The starting design was an 83-residue helical minibinder set against CutA, a divalent-cation tolerance protein from Actinomycetota. Its second helix made most of the contacts, with the first and third on the flanks. The structures and effects described here are a structural model's predictions, and none has been verified by measurement.

Target: MTEAALILVSCVSEEEARTIARGLVDLGFAAGVQRFPITSVYTWRGQVVEDPEWLLVIKTRADRFHDVERFVREHHSYEVPQMVMVPITAGHAPYLAWIDEHTA

Starting binder: SELEEIIEKIEKSLESEQKIIFRRKMQFIEYYIAKAKKGEITEEEREEFMKLVAYMKKFLRKYVSPEDVEELIRLLLELMAEN

Backbone model:
Amino acid sequence: MTEAALILVSCVSEEEARTIARGLVDLGFAAGVQRFPITSVYTWRGQVVEDPEWLLVIKTRADRFHDVERFVREHHSYEVPQMVMVPITAGHAPYLAWIDEHTA
Amino acid sequence: SELEEIIEKIEKSLESEQKIIFRRKMQFIEYYIAKAKKGEITEEEREEFMKLVAYMKKFLRKYVSPEDVEELIRLLLELMAEN
């Protein structure tokens, strides 16, 4: 039995985020994807930097992680994208059903 | 260090978006070098390191002088080979 999950991916640009989001939905690897600008704060060479990036929140079934990862790696500017999966432990039942039904 | 100097030189020659890409690619290249220094790197991870360096070279060739690209690549390969 598969459970719904969120996959979070950071992208360098809106265009990259848009391309990946549309592709994931078109191929059925995700039921839906939200994308929005973020500021990434991290240490680079002993200094704190703040870089504009774009976050994808990918609504899918957990068993699609490999398919999502492969697609993202093929279309991402970074060979190792910032990508994690978070299981959905509770949600509105009709919405969770929607995710399952629209993930191929 | 020679590595820090070439990284700074390359970064200065890149535009904002390219700088972000360069920084993110370097994070994982250096992650594998750090694992090698600790004696924790697997052969599979050494192969992954080599792929990441190849991708970095291909990316930088579009924006950075061949001399600076080759210097960075040489230094990264030397660090891995030492460990």
């Amino acid at each position: 039995m598969t459970e719904a999950a969120l996959i979070l991916v950071s992208c360098v640009s809106e265009e990259e985020a848009r391309t990946i989001a549309r592709g994931l939905v078109d191929l059925g690897f995700a039921a839906g994807v939200q994308r929005f600008p973020i500021t990434s704060v991290y240490t680079w060479r002993g200094q704190v930097v703040e870089d504009p990036e774009w976050l994808l929140v990918i609504k899918t079934r957990a068993d699609r992680f490999h398919d999502v990862e492969r697609f993202v790696r093929e279309h991402h500017s970074y060979e190792v994208p910032q990508m994690v999966m978070v299981p959905i432990t509770a949600g509105h039942a009709p919405y969770l059903a929607w995710i399952d039904e629209h993930t191929a | 260090s020679e590595l820090e100097e070439i990284i700074e030189k390359i970064e200065k020659s890149l535009e904002s978006e390219q700088k972000i890409i360069f920084r993110r690619k370097m994070q994982f290249i250096e992650y594998y070098i750090a694992k090698a220094k600790k004696g924790e790197i697997t052969e599979e991870e050494r192969e992954e390191f080599m792929k990441l360096v190849a991708y970095m070279k291909k990316f930088l060739r579009k924006y950075v002088s061949p001399e600076d690209v080759e210097e960075l690549i040489r230094l990264l390969l030397e660090l891995m080979a030492e460990n």

Helix 1 lay against the target's W44 and R45. Helix 2 spanned the target's strand residues Y42, W44 and D51 to E53, along with V12 and the loop from S77 to V80, which helix 3 also touched. Each step was compared with the reference, meaning the best design up to that point.

The first step changed I to R at position 20, R to T at 24, F to T at 28 and L to I at 52, and predicted affinity decreased. The model could no longer place the binder reliably. Binder I20 had rested on the target's V12 and D51 to E53, while R24 had lain against Y42 and Y78 and paired with E53. Binder F28 and L52 had covered the target's V80. Any of these replacements could have been responsible.

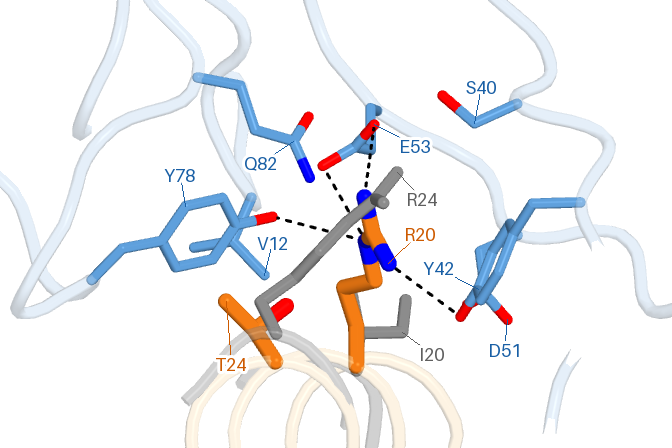
I to R at 20 and R to T at 24 near the target's V12, Y42, E53 and Y78, with old side chains gray, new ones orange and target residues blue. Each close-up shows one of several predicted models, with close polar atoms joined by dashes; the text goes by what most predictions agree on, which may be fewer bonds.

Next came E to Q at position 17, I to F at 20, R to L at 23 and E to D at 30, which together were predicted to be harmful. The binding mode was again uncertain. Leucine could not reproduce the salt bridge from binder R23 to target D51, and phenylalanine may have been too bulky for the place I20 had filled, but neither was tested alone.

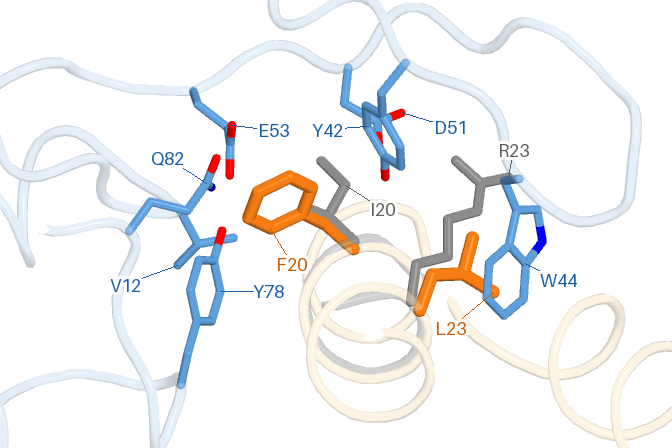
I to F at 20 and R to L at 23, laid onto the earlier pose, near the target's V12, W44, D51 and E53.

With K to R at position 25 and E to D at 30, predicted affinity increased. Binder R25 kept the hydrogen bond to the target's S77 backbone, though not the lysine's salt bridge to E79, and the shorter D30 still paired with target R45. Binder I21 gained contact with target Y78, while E4 lost its bridge to R45. The contacts did not clearly explain the gain, but both edits entered the reference.

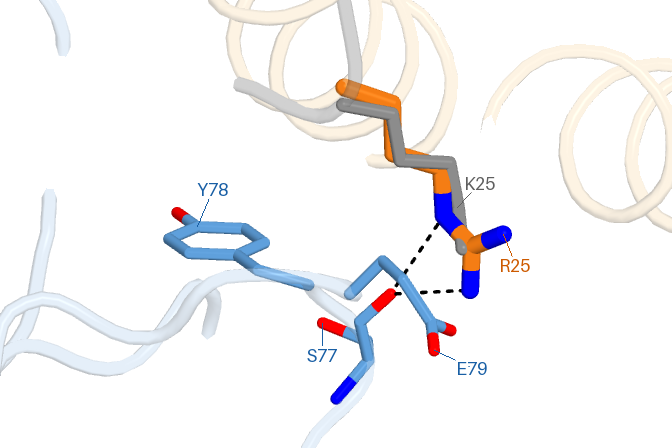
K to R at 25 beside the target's S77, Y78 and E79.

A single edit, M to I at position 26, was predicted to be harmful. Both side chains touched the target's W44, and some salt bridges even returned. However, binder I7, E17 and F22 lost contact with target R45, V12 and W44, respectively. The rigid, branched isoleucine may have shifted how the helix sat.

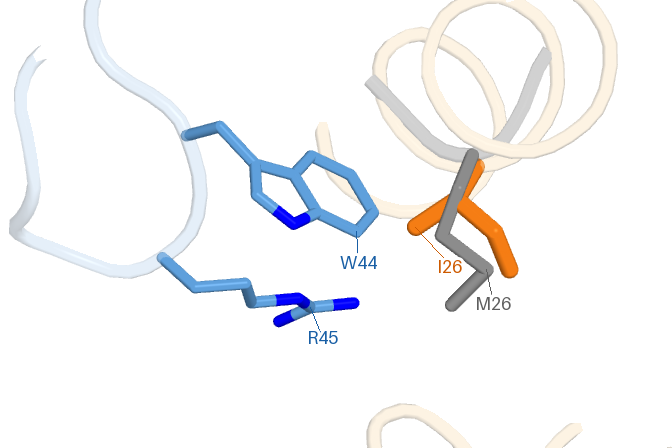
M to I at 26 beside the target's W44 and R45.

Predicted affinity also fell with I to W at position 7 and R to Q at 25. Binder W7 touched only the target's W44, where isoleucine had reached R45 too, and D30 lost its bridge to R45. Binder Q25 hydrogen bonded to the backbone of target E79 and V80 instead of S77. The new hydrogen bonds apparently did not make up for the losses.

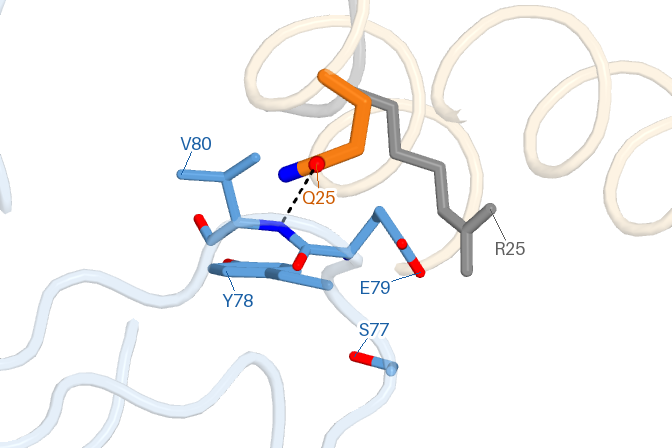
R to Q at 25 beside the target's S77 to V80 loop.

Changing R to H at position 23 lowered predicted affinity. The histidine lay against the target's Y42 and W44 and hydrogen bonded to both, but the salt bridge to D51 was gone, and some neighboring packing loosened. Histidine is short and mostly neutral, so this suggested that the position favored a positive charge able to reach D51.

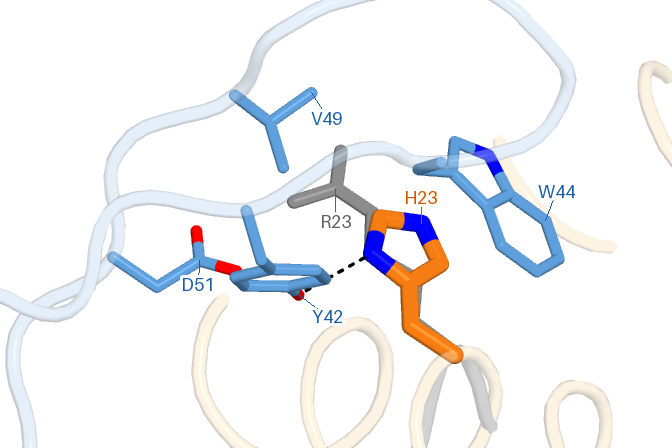
R to H at 23 among the target's Y42, W44, V49 and D51.

The next step combined E to Q at position 17, R to Q at 25, M to D at 26 and F to N at 28, and was predicted to be harmful. Binder Q17 and N28 still touched the target's V12 and V80, and D26 added a hydrogen bond to W44 and a salt bridge to R45. But binder Q25 held no stable contact, and E11 lost its hydrogen bond to target W44. Releasing the target's S77 backbone may have contributed.

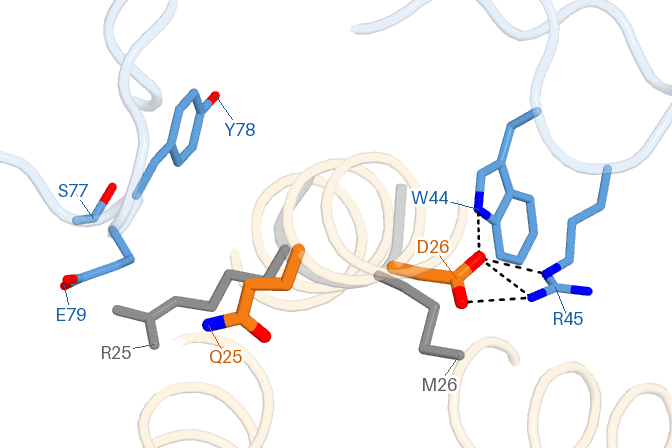
M to D at 26 and R to Q at 25 near the target's W44, R45 and S77 to E79.

Predicted affinity dropped sharply with I to S at position 21 and R to F at 24, and no dependable pose emerged. Binder I21 had nestled against the target's V12, S77 and Y78, a surface serine is probably too small to cover. Phenylalanine at 24 might have packed against the target's tyrosines, but could not supply a charge for E53.

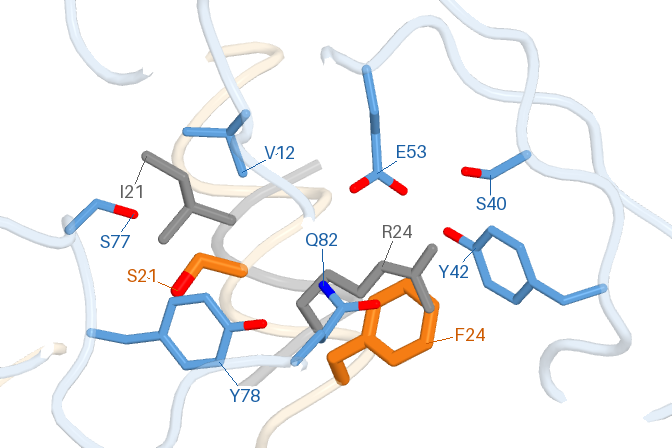
R to F at 24 and I to S at 21 near the target's V12, Y42, E53, S77 and Y78.

Changing I to V at position 7, E to Y at 11, F to H at 22 and R to M at 24 was predicted to be very harmful. The complex could not be modelled with confidence. The first three edits all altered binder residues around the target's W44, and methionine kept much of arginine's length without its charge for target E53. The two disturbances could not be separated.

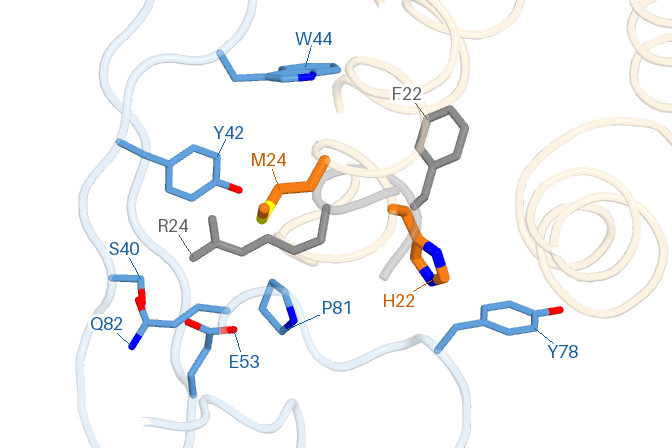
R to M at 24 and F to H at 22 near the target's Y42, W44, E53 and Y78.

A large decrease in predicted affinity followed L to F at position 3, E to D at 11, F to L at 28 and D to N at 30. The binder's placement was unresolved, even with R24 intact. Binder N30 lacked the charge that had paired with target R45, D11 may have been too short to reach W44, and L28 offered less surface to V80. Binder L3 had only grazed the target.

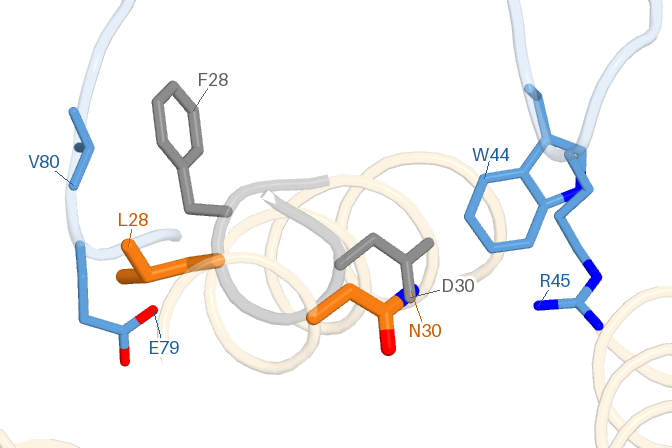
F to L at 28 and D to N at 30 near the target's W44, R45, E79 and V80.

The pair I to M at position 7 and R to E at 24 cut predicted affinity steeply, leaving no trustworthy pose. Methionine kept position 7 hydrophobic, whereas glutamate put a negative charge where the binder had paired with the target's E53. Repulsion was the likelier cause, although the edit was not isolated.

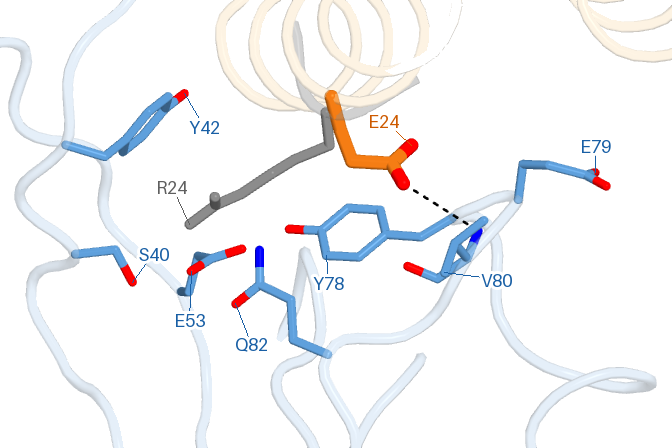
R to E at 24 facing the target's Y42, E53 and Y78.

Combining E to Y at position 4, I to F at 21, R to E at 24 and R to G at 25 was predicted to be strongly harmful. Once more the model settled on no clear arrangement. Binder E4 had been marginal, but the other edits reversed the charge facing target E53, put a bulky ring by V12 and removed the side chain bonded to S77.

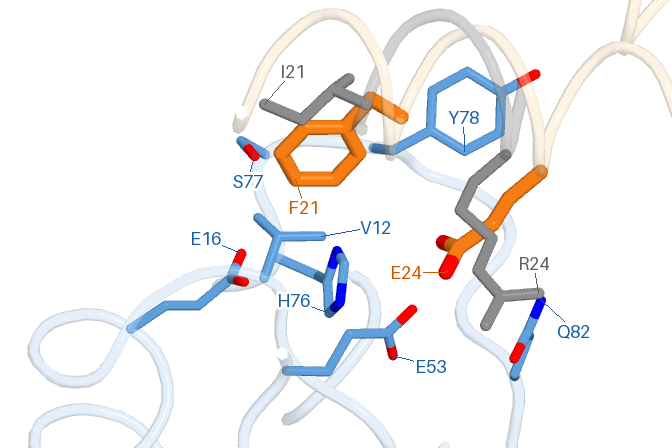
R to E at 24 and I to F at 21 near the target's V12, E53, S77 and Y78.

The following step changed E to M at position 11, R to K at 23, E to L at 48 and L to Y at 52, and was predicted to be helpful. Binder M11 gave up a hydrogen bond but still lay against the target's W44. Binder K23 kept the bridge to D51 and added a backbone hydrogen bond with W44. Binder Y52 reached target V80 as well as E79, while position 48 stayed out of steady contact. Binder R25 also paired with target E79, although binder K51 came near the like-charged target R73. Better coverage of W44 and V80 was a plausible benefit, and all four edits were carried forward.

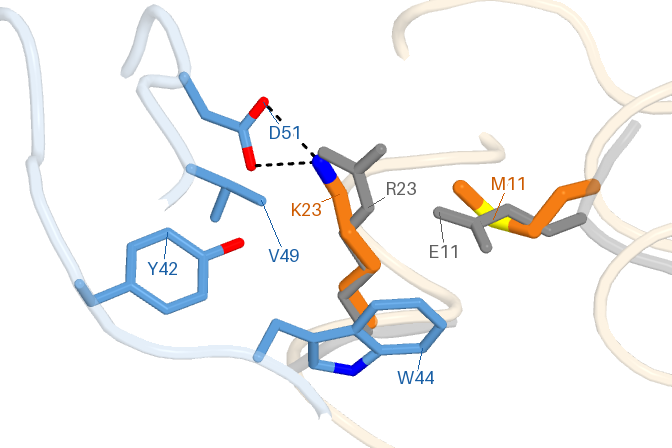
R to K at 23 and E to M at 11 near the target's Y42, W44, V49 and D51.

Changing Y to G at position 55 increased predicted affinity. The tyrosine had pressed against the target's E79, which glycine hardly reached, and binder R25 now also rested on target Y78. Removing the ring may have given the arginine room to settle against that loop. This became the reference.

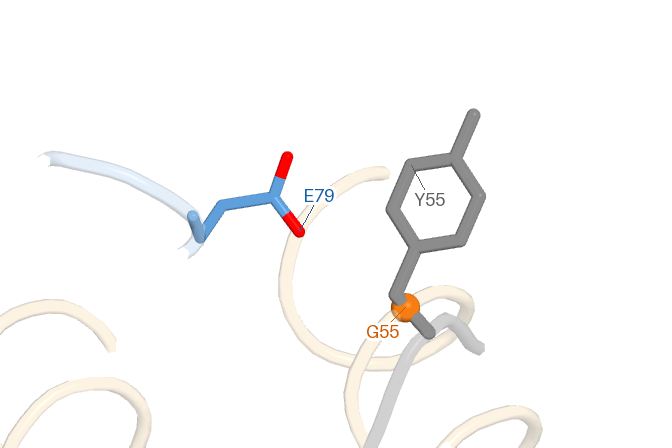
Y to G at 55 beside the target's E79.

On its own, R to Y at position 25 caused a large fall in predicted affinity. The tyrosine still touched the target's E79, but lost the salt bridge, the hydrogen bond to S77 and the contact with Y78. Arginine probably suited this loop because it combined reach, positive charge and hydrogen bond donors.

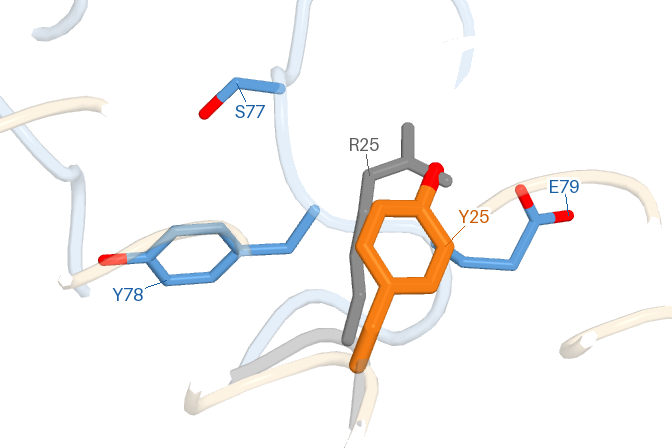
R to Y at 25 beside the target's S77, Y78 and E79.

Predicted affinity was much lower after E to D at position 17, R to K at 24, F to E at 28 and G to A at 55. Each new residue kept its predecessor's contacts, including the bridge from binder K24 to target E53, so these explained little. Binder I7 and F22 did slip off target W44, and R25 off Y78. Binder E28 may also have been a poor partner for the hydrophobic V80 and nearby acidic E79.

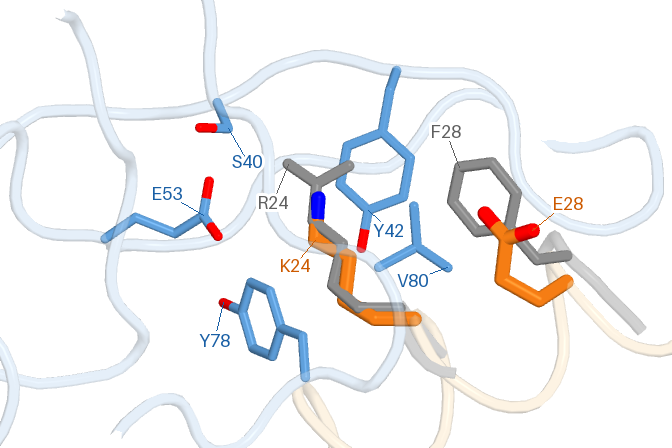
R to K at 24 and F to E at 28 near the target's Y42, E53, Y78 and V80.

Changing I to P at position 7 was predicted to be harmless, with no clear gain. Binder P7 kept contact with the target's R45, but it and M11 left W44. Binder M26 picked up W44 and L3 made a backbone hydrogen bond with R45, which perhaps compensated. The reference kept its isoleucine.

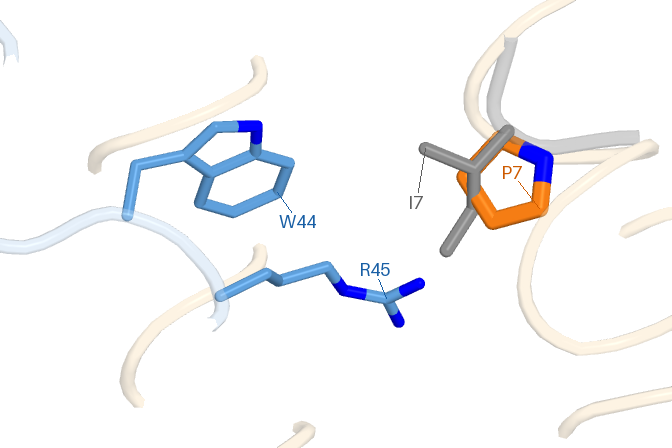
I to P at 7 beside the target's W44 and R45.

The best design overall carried E to M at position 11, R to K at 23, K to R at 25, E to D at 30, E to L at 48, L to Y at 52 and Y to G at 55. Its interface was modelled confidently, and its predicted affinity was far higher than at the start.

Final binder: SELEEIIEKIMKSLESEQKIIFKRRMQFIDYYIAKAKKGEITEEERELFMKYVAGMKKFLRKYVSPEDVEELIRLLLELMAEN

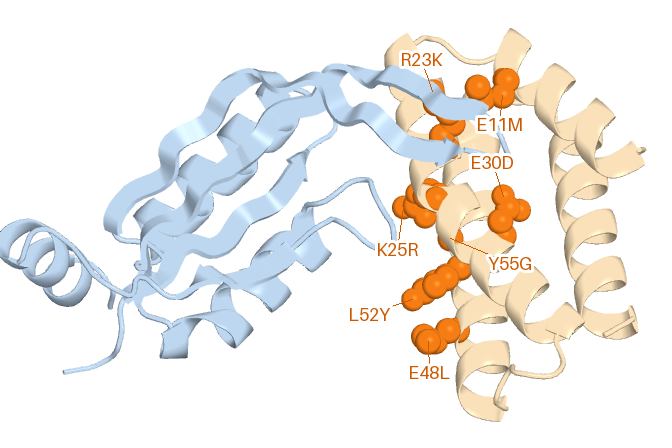
The whole final complex, with the target pale blue, the binder pale orange and side chains that differ from the start as orange spheres.

For this target, the predictions favored a row of positive side chains on binder helix 2: lysine or arginine at 23 for the target's D51, arginine at 24 for E53, Y42 and Y78, and arginine at 25 for the S77 to E79 loop. Every design that replaced R24 fared worse, though always alongside other edits. Around this row, the favored binder had isoleucines at 20 and 21 over the target's V12, hydrophobic residues at 7, 11 and 22 around W44, aromatics at 28 and 52 over V80, and an acid at 30 for R45. At 55, glycine was favored over a bulky ring. The clearest things to avoid were histidine at 23, tyrosine at 25 and isoleucine at 26, with less direct evidence against an acid at 24 or a polar residue at 28.